The target was an ArsR family transcriptional regulator from bacteria.

Target sequence: MFIGISGISDIIIGASSLPDKLEYRKKSIYLCVMKQLEIFKALSNKTRLEILQWLKDPEASFPEQAHVSGFELGVCVGEIQRKAGLTQSTVSEYLSILQRAGLVTSTRVGQWTYYKRNDIAFDELSKIIQSDI

Starting nanobody, numbered sequentially rather than by an antibody scheme: QVQLQESGGGLVQPGGSLRLSCAASGRTSFIVDMSWFRQAPGKEREFVAVADKVLDELFYADSVQGRFTVSRDDAKNTVYLQMNSLKPEDTAVYYCAILRVTLGGRVHEYWGQGTQVTVSS

Folding the sequences together gives this model.
């Protein structure tokens, strides 16, 4: 899954220092591409998309939370689990996938974990989709 | 469409110091690294330093190792070059460059206009 090197050959870098730096650049480019793919893999699931939609407007999707007022911290993982109708382990795995991709953030208060959509990440993703695809 | 704005060049005496800045704006997602190059009159452009953002590593040309320090501020999409113990042979136009990967995996390189550094007594 390594991208083509034609773009690398267009990078004008001093010759004597660059053969070693080029090998580092190949690894860094590959990891950067893999990070991009991780985002799309995280979005490629119906339930994870539904979770993201619910987190976009939590007041519309969830009842009042038991131990916090409103949704400034996000939605408690238990409420996400209840609405999704999934086991705790499956919901935890889905939220971990979204968080690794940078699409949600979490806040822990005591024994409760709250998840929030990362709106900045989606703003950037929409620009990238429009310009690069 | 990344725009690079360099600053901090000028005239300095041997042994002096300068700090160059390069701020990136526009499409700054998926930057792989931010680097500095220089070109003296009549010579080929040469690598000076790079801050690899993916591996969080710094690399230097042998000629500047120990005297120059590259750093970055990710919140500002800015790379810096702190140049200490400057020598007349450091006189050059210094260029900032950014390597970015598009969503489809194409590699793009963006260059600033350069800033003149002159080391002379």
């Amino acid at each position: 899954m390594f991208i083509g090197i034609s773009g690398i050959s267009d990078i004008i870098i001093g010759a004597s220092s660059l053969p070693d730096k080029l090998e580092y650049r190949k690894k860094s480019i590959y990891l950067c591409v893999m990070k991009q793919l991780e985002i799309f893999k995280a979005l490629s699931n119906k339930t994870r998309l539904e979770i993201l939609q619910w987190l976009k407007d939590p007041e519309a999707s969830f009842p009042e939370q038991a131990h916090v007022s409103g949704f400034e911290l996000g939605v408690c993982v238990g409420e996400i689990q209840r609405k999704a109708g999934l086991t705790q382990s499956t919901v935890s795995e889905y939220l971990s996938i979204l968080q690794r991709a940078g699409l949600v953030t979490s806040t822990r208060v005591g024994q409760w974990t709250y998840y929030k959509r990362n709106d900045i990440a989606f703003d950037e993703l929409s620009k990238i989709i429009q310009s690069d695809i | 469409q990344v725009q690079l704005q360099e600053s901090g060049g000028g005239l300095v005496q041997p042994g002096g110091s300068l700090r160059l800045s390069c701020a990136a704006s526009g499409r700054t997602s998926f930057i792989v690294d931010m680097s500095w190059f220089r070109q003296a009159p009549g010579k080929e452009r040469e690598f000076v330093a790079v801050a690899d953002k993916v591996l969080d590593e710094l690399f230097y040309a042998d000629s500047v190792q120990g005297r120059f320090t590259v750093s970055r501020d990710d919140a500002k999409n800015t790379v810096y070059l702190q140049m200490n113990s400057l020598k007349p042979e450091d006189t050059a136009v210094y260029y900032c460059a950014i390597l970015r990967v598009t969503l489809g995996g194409r590699v793009h390189e963006y260059w600033g206009q350069g800033t003149q550094v002159t080391v002379s007594s």

Nothing was measured in the laboratory, and every structure and effect on binding described here is a computed prediction.

## Candidate 1: Leu103 to Arg

The starting nanobody served as the first template. Its CDR3 residue Leu103, mutated here to Arg, lay against the target's Gln36, Phe40, Ile128, Asp132 and Ile133, with a backbone hydrogen bond to Asp132. Once Arg was in place, the binder was predicted to bind far more loosely. No reliable pose emerged, probably because this largely hydrophobic site could not accommodate a long, charged side chain. The template kept Leu103.

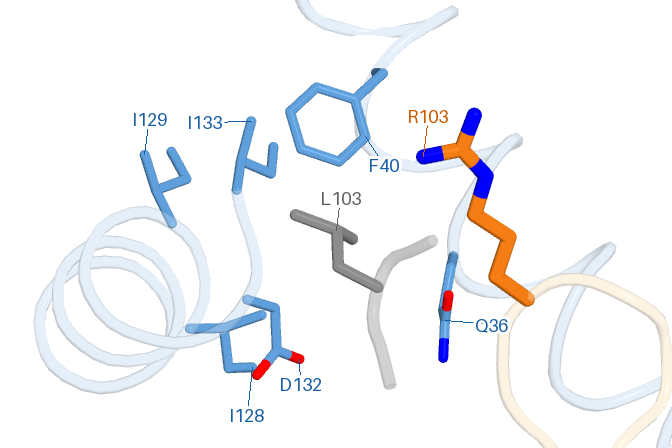
Leu103 to Arg, overlaid on the template's pose near target Gln36, Phe40, Ile128 and Asp132, with the old side chain gray, the new one orange and target residues blue. Dashes in these pictures mark polar contacts in a single prediction; the discussion ignores those that don't recur across predictions.

## Candidate 2: Ser29 to Leu and His108 to Met

In CDR1, Ser29 hydrogen-bonded to target Glu124 and touched Ile128, while His108 in CDR3 had no lasting target contact. With Ser29 to Leu and His108 to Met, the binder appeared in the model to bind more tightly. Leu29 gave up the side-chain hydrogen bond and nestled against Glu124, Leu125 and Ile128, whereas Met108 still made no steady contact. Better hydrophobic coverage of that helix was a plausible cause, though neither mutation was tested alone. Both entered the template.

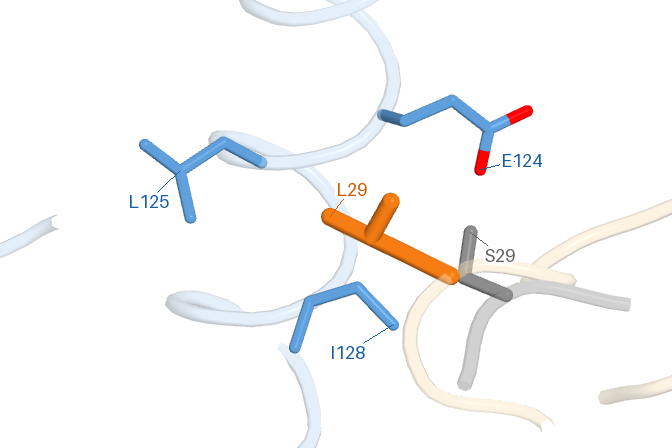
Ser29 to Leu beside target Glu124, Leu125 and Ile128.

## Candidate 3: Phe59 to Trp

Phe59 in CDR2, which rested on target Tyr24, was mutated to Trp. The predicted verdict for binding was essentially no change. Trp59 also rested on Tyr24, suggesting that either aromatic ring could serve. Phe59 was retained.

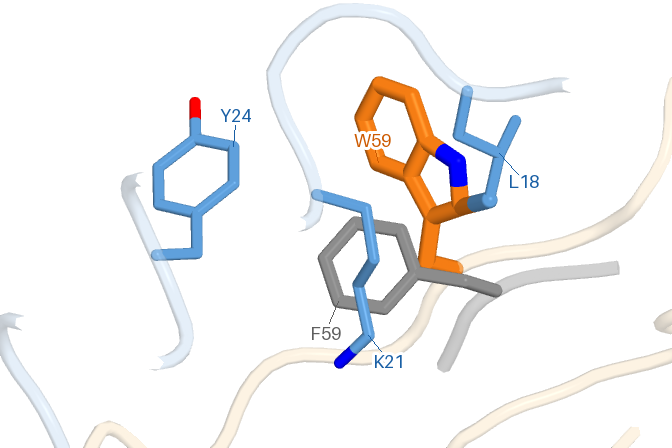
Phe59 to Trp near target Leu18, Lys21 and Tyr24.

## Candidate 4: Leu103 to Lys

Lys replaced the binder's Leu103, which in this template touched target Ile129 as well as its earlier partners. Once this mutation was made, the modelled binding was far looser. As with Arg, the binder could not be placed with confidence. The nearby target Asp132 apparently did not offset the cost of putting a positive charge among Phe40 and the isoleucines. The mutation was dropped.

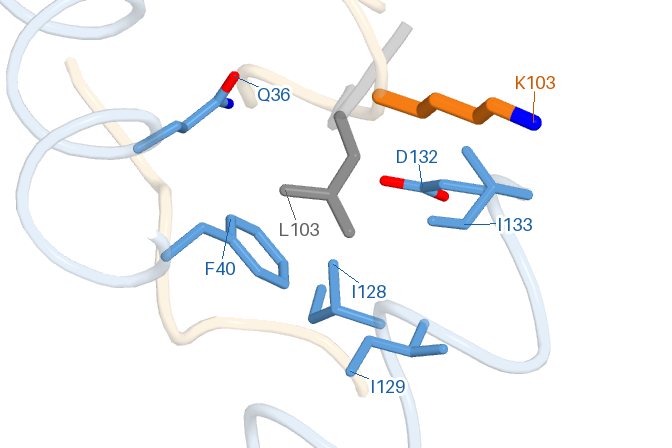
Leu103 to Lys, overlaid on the template's pose near target Phe40, Ile128, Ile129, Asp132 and Ile133.

## Candidate 5: Val32 to Ile

Val32 in CDR1 sat against target Ser28, Ile29 and Cys32. With Val32 to Ile, the binder was predicted to bind more tightly. The pose shifted, but Ile32 met the same residues, so its extra carbon may simply have filled the space along this helix better. This candidate became the template.

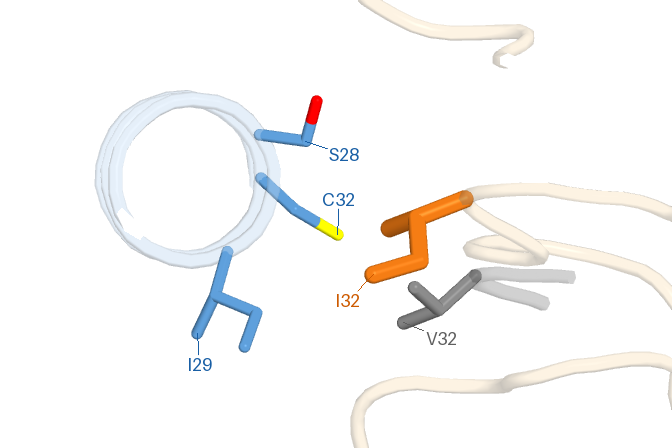
Val32 to Ile against target Ser28, Ile29 and Cys32.

## Candidate 6: Phe30 to Leu and Leu99 to Val

Phe30 in CDR1 spanned target Cys32, Gln36, Ile39 and Ile128, and Leu99 in CDR3 leaned on target Arg25. When they were shortened to Leu and Val respectively, the computed verdict was impaired binding. Leu30 no longer reached Ile39, while Val99 kept Arg25 and added Ile11.

The pose also moved. Binder Arg27 lost its hydrogen bond to target Ser131 and its contact with Lys127, and binder Leu29 traded Leu125 for Lys127, although framework Phe47 gained target Lys21. Losing the aromatic ring's reach may have mattered, but the mutations' effects could not be separated. Neither was kept.

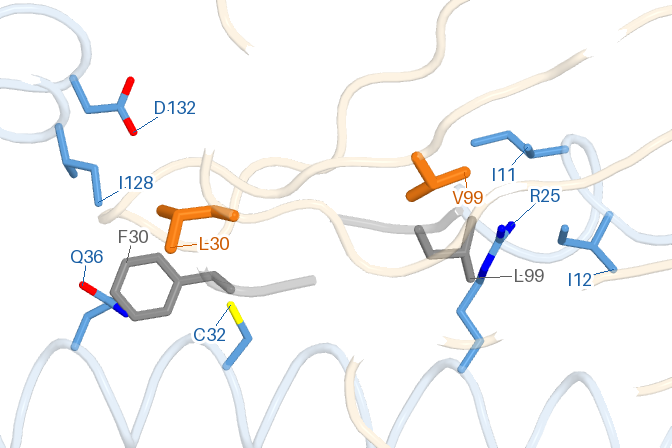
Phe30 to Leu and Leu99 to Val among target Ile11, Arg25, Cys32, Gln36 and Ile128.

## Candidate 7: Leu103 to Val

The binder's Leu103, which bridged the target helix bearing Gln36 and Phe40 and the stretch from Ile128 to Ile133, was mutated to Val. Once Val was substituted, the binder was expected to bind far more loosely. Val103 still touched Phe40, Asp132 and Ile133 and kept the backbone hydrogen bond, but lost Gln36, Ile128 and Ile129. Elsewhere, binder Phe59 left target Lys21. Together with Arg and Lys, this suggested that the site needed both hydrophobicity and enough length to fill it. Leu103 stayed.

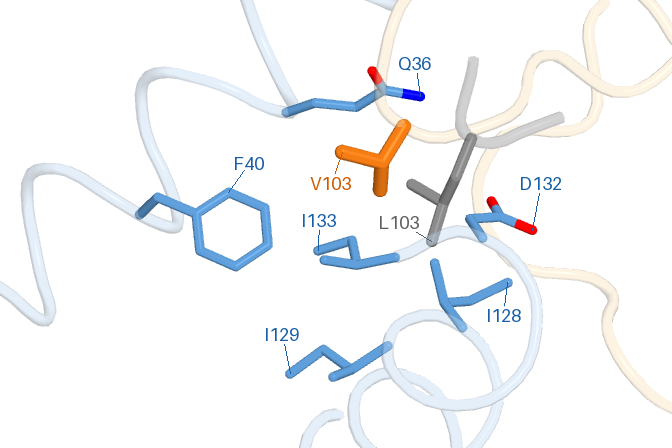
Leu103 to Val near target Gln36, Phe40, Ile128, Ile129 and Ile133.

## Candidate 8: Phe30 to Gly and Leu103 to Phe

The binder's Phe30 and Leu103 occupied adjoining sites, both touching target Gln36 and Ile128. With Phe30 to Gly and Leu103 to Phe, the binder appeared in the prediction to bind far less tightly. No dependable pose was found. Gly could have left a cavity and loosened CDR1, and Phe could have crowded the Leu103 site, but the pair did not show which was responsible. The template was unchanged.

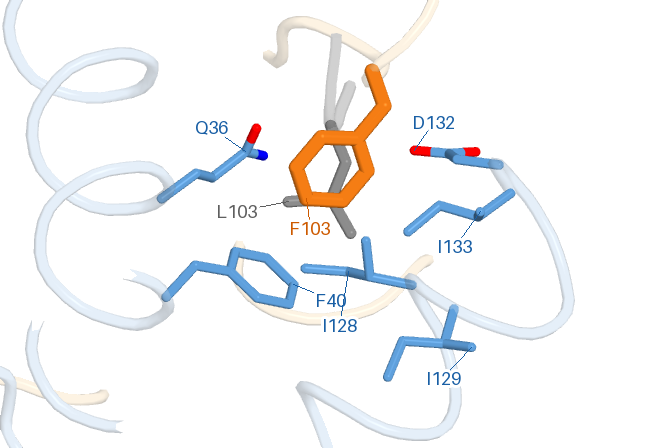
Leu103 to Phe near target Gln36, Phe40, Ile128 and Asp132.

## Candidate 9: Leu29 to Glu

The binder's Leu29 covered target Glu124, Leu125 and Ile128. When Glu was introduced there, the predicted verdict was a large impairment. Glu29 still touched Glu124 and Ile128 but lost Leu125, and its negative charge sat close to that of Glu124. Repulsion probably compounded the loss of hydrophobic contact, and Leu29 was retained.

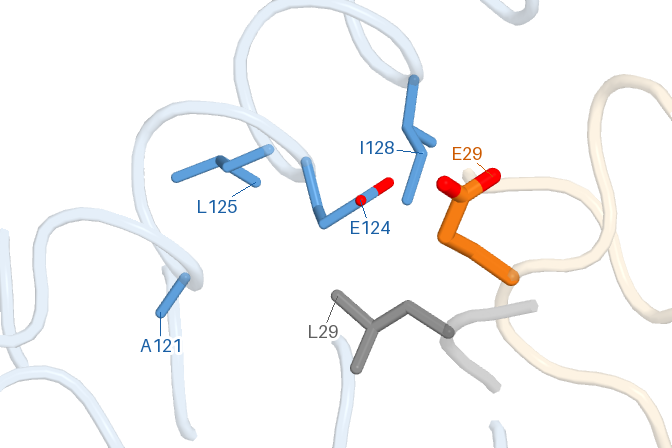
Leu29 to Glu beside target Ala121, Glu124, Leu125 and Ile128.

## Candidate 10: Val54 to Thr

Val54 in CDR2, in contact with target Ser28 and Leu31, was mutated to Thr. Once this was done, the binder was predicted to bind about as before. The similarly shaped Thr54 kept both contacts and hydrogen-bonded to Ser28, while binder Arg27 lost touch with target Lys127. The new bond may only have repaid the cost of taking a hydroxyl out of water. Val54 stayed.

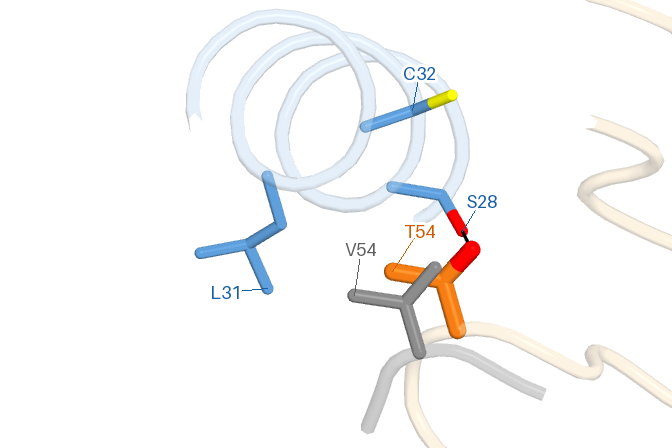
Val54 to Thr near target Ser28, Leu31 and Cys32.

## Candidate 11: Leu29 to Tyr

Tyr replaced the binder's Leu29 at its site on target Glu124, Leu125 and Ile128. With this mutation, the modelled binder appeared to bind less tightly. Tyr29 touched Lys127 instead of Leu125, and the pose shifted. Binder Arg27 and Phe59 lost target Lys127 and Lys21 respectively, while binder Asp33 gained Tyr24 and Phe47 gained Lys21 and Leu22. Like Glu, Tyr missed Leu125, which suggested that a compact nonpolar side chain fitted best. It was not carried forward.

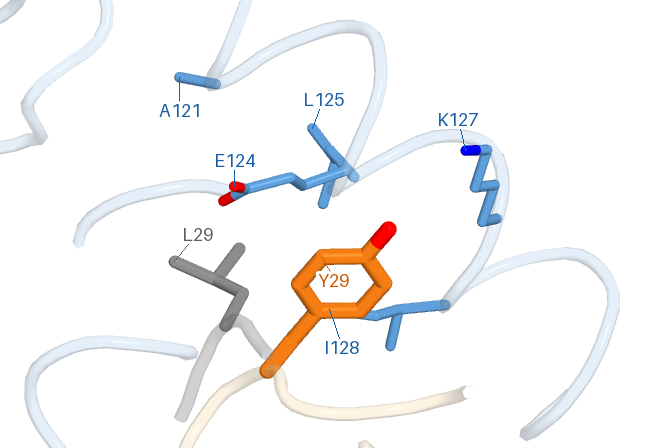
Leu29 to Tyr beside target Glu124, Leu125, Lys127 and Ile128.

## Candidate 12: Gly26 to His

Gly26 in CDR1 only grazed target Glu124. When His was introduced, the computed verdict was little or no change. His26 made no persistent contact, but the pose moved, and binder Arg27 exchanged target Lys127 and Ser131 for a salt bridge with Glu124. Those changes may have balanced out at this edge of the interface. The template kept Gly26.

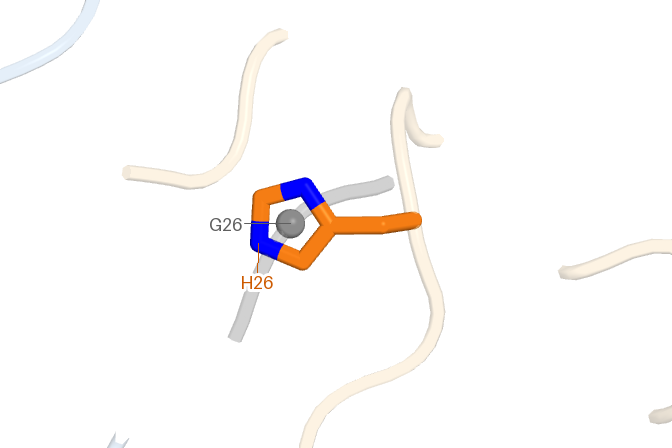
Gly26 to His, with no target residue near enough to be drawn.

## Candidate 13: Asp33 to Glu

Asp33 in CDR1, mutated here to Glu, hydrogen-bonded to target Tyr24 and formed a salt bridge with Arg25. Once Glu was in place, the binder was predicted to bind more tightly. Glu33 gave up the Tyr24 bond, lay along Arg25 and formed salt bridges with both Lys21 and Arg25. The extra methylene probably let the same charge reach both basic residues.

Nearby, binder Val50 gained target Lys21 and Glu57 gained Tyr24, while Ile32 lost Ser28 and Asp52 lost Tyr24. This candidate became the template.

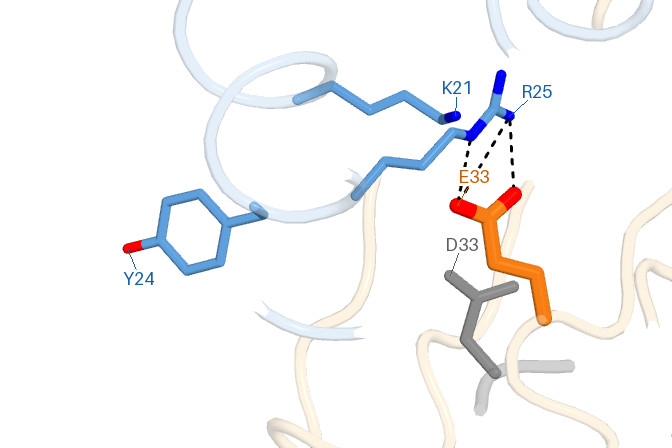
Asp33 to Glu near target Lys21, Tyr24 and Arg25.

## Candidate 14: Val54 to Thr

The binder's Val54, still against target Ser28 and Leu31, was mutated to Thr in the updated template. With Thr54, the binder appeared in the model to bind about as tightly. Both contacts remained, this time without the hydrogen bond, so shape seemed to matter more here than the hydroxyl. Val54 was kept.

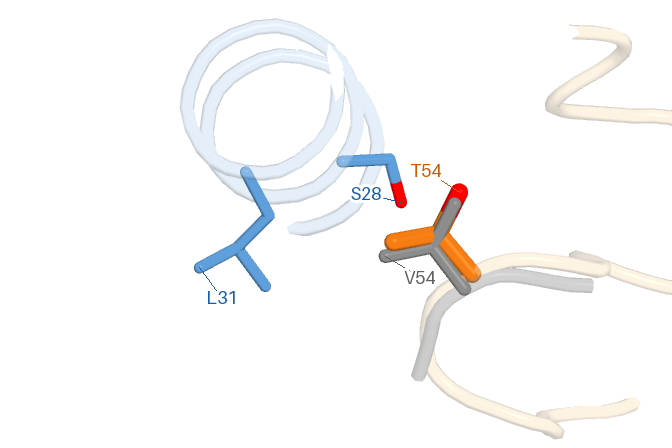
Val54 to Thr against target Ser28 and Leu31.

## Candidate 15: Leu55 to Met

Leu55 in CDR2 rested on target Tyr24 and Lys27. When Met was introduced, the predicted verdict was no appreciable change. Met55 held the same partners, while binder Ile32 regained target Ser28 and framework Phe37 moved from Ile13 to Ile11. This surface seemed to accept either nonpolar side chain, and Leu55 stayed.

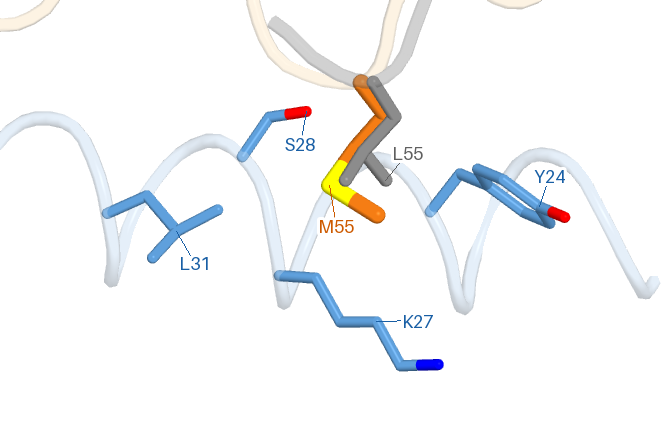
Leu55 to Met near target Tyr24, Lys27, Ser28 and Leu31.

## Candidate 16: Phe59 to Trp

The binder's Phe59, now touching target Lys21 as well as Tyr24, was mutated to Trp. Once the larger ring was in place, the binder was expected to bind much as before. Trp59 added target Asp20, binder Asp52 formed a salt bridge with Lys21, and binder Phe47 took over Ile13 as Phe37 moved to Ile11. The contacts did not explain why these additions brought no benefit. Phe59 was retained.

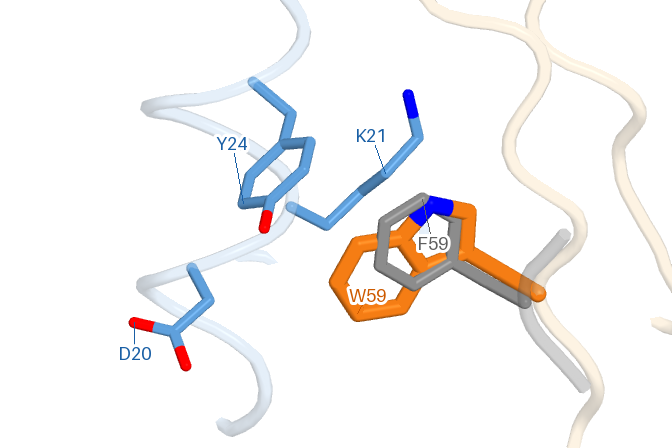
Phe59 to Trp near target Asp20, Lys21 and Tyr24.

## The resulting design

The best design was candidate 13, carrying Ser29 to Leu, Val32 to Ile, Asp33 to Glu and His108 to Met. It had a confidently modelled interface and was predicted to bind far better than the starting nanobody.

Final sequence: QVQLQESGGGLVQPGGSLRLSCAASGRTLFIIEMSWFRQAPGKEREFVAVADKVLDELFYADSVQGRFTVSRDDAKNTVYLQMNSLKPEDTAVYYCAILRVTLGGRVMEYWGQGTQVTVSS

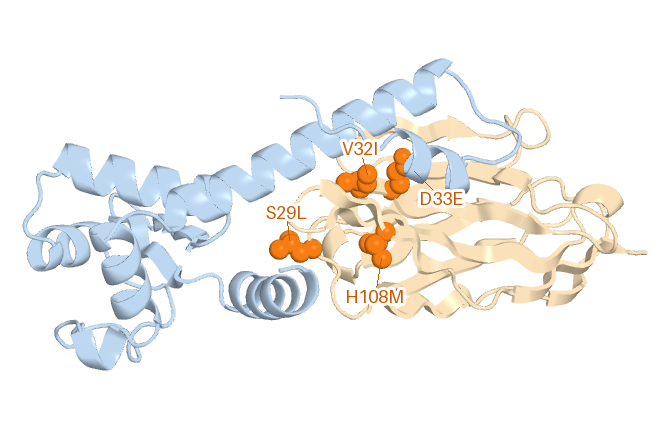
The final complex, with the target pale blue, the binder pale orange and side chains that differ from the start as orange spheres.

## What the predictions favored

The predictions favored a hydrophobic core from CDR1 and CDR3. Binder position 103 needed a nonpolar side chain with the reach of Leu among target Phe40, Ile128, Ile129 and Ile133. Position 29 did best with Leu against target Leu125 and Ile128, and position 32 with Ile against target Ile29 and Cys32. Phe30 lay between these sites and looked worth preserving, although it was never mutated alone.

Beside that core, the predictions favored Glu at position 33, long enough to pair with target Lys21 and Arg25. Untested polar contacts also framed the modelled interface, including binder Arg100 with target Asp132, Asp52 with Ser28, and the CDR3 backbone with Gln36. Binder positions 26, 54, 55 and 59 tolerated the mutations tried without clear gain.

The predictions argued against positive charge or a shorter side chain at binder position 103, against an acid or a bulky Tyr at position 29, and, less certainly, against shrinking Phe30.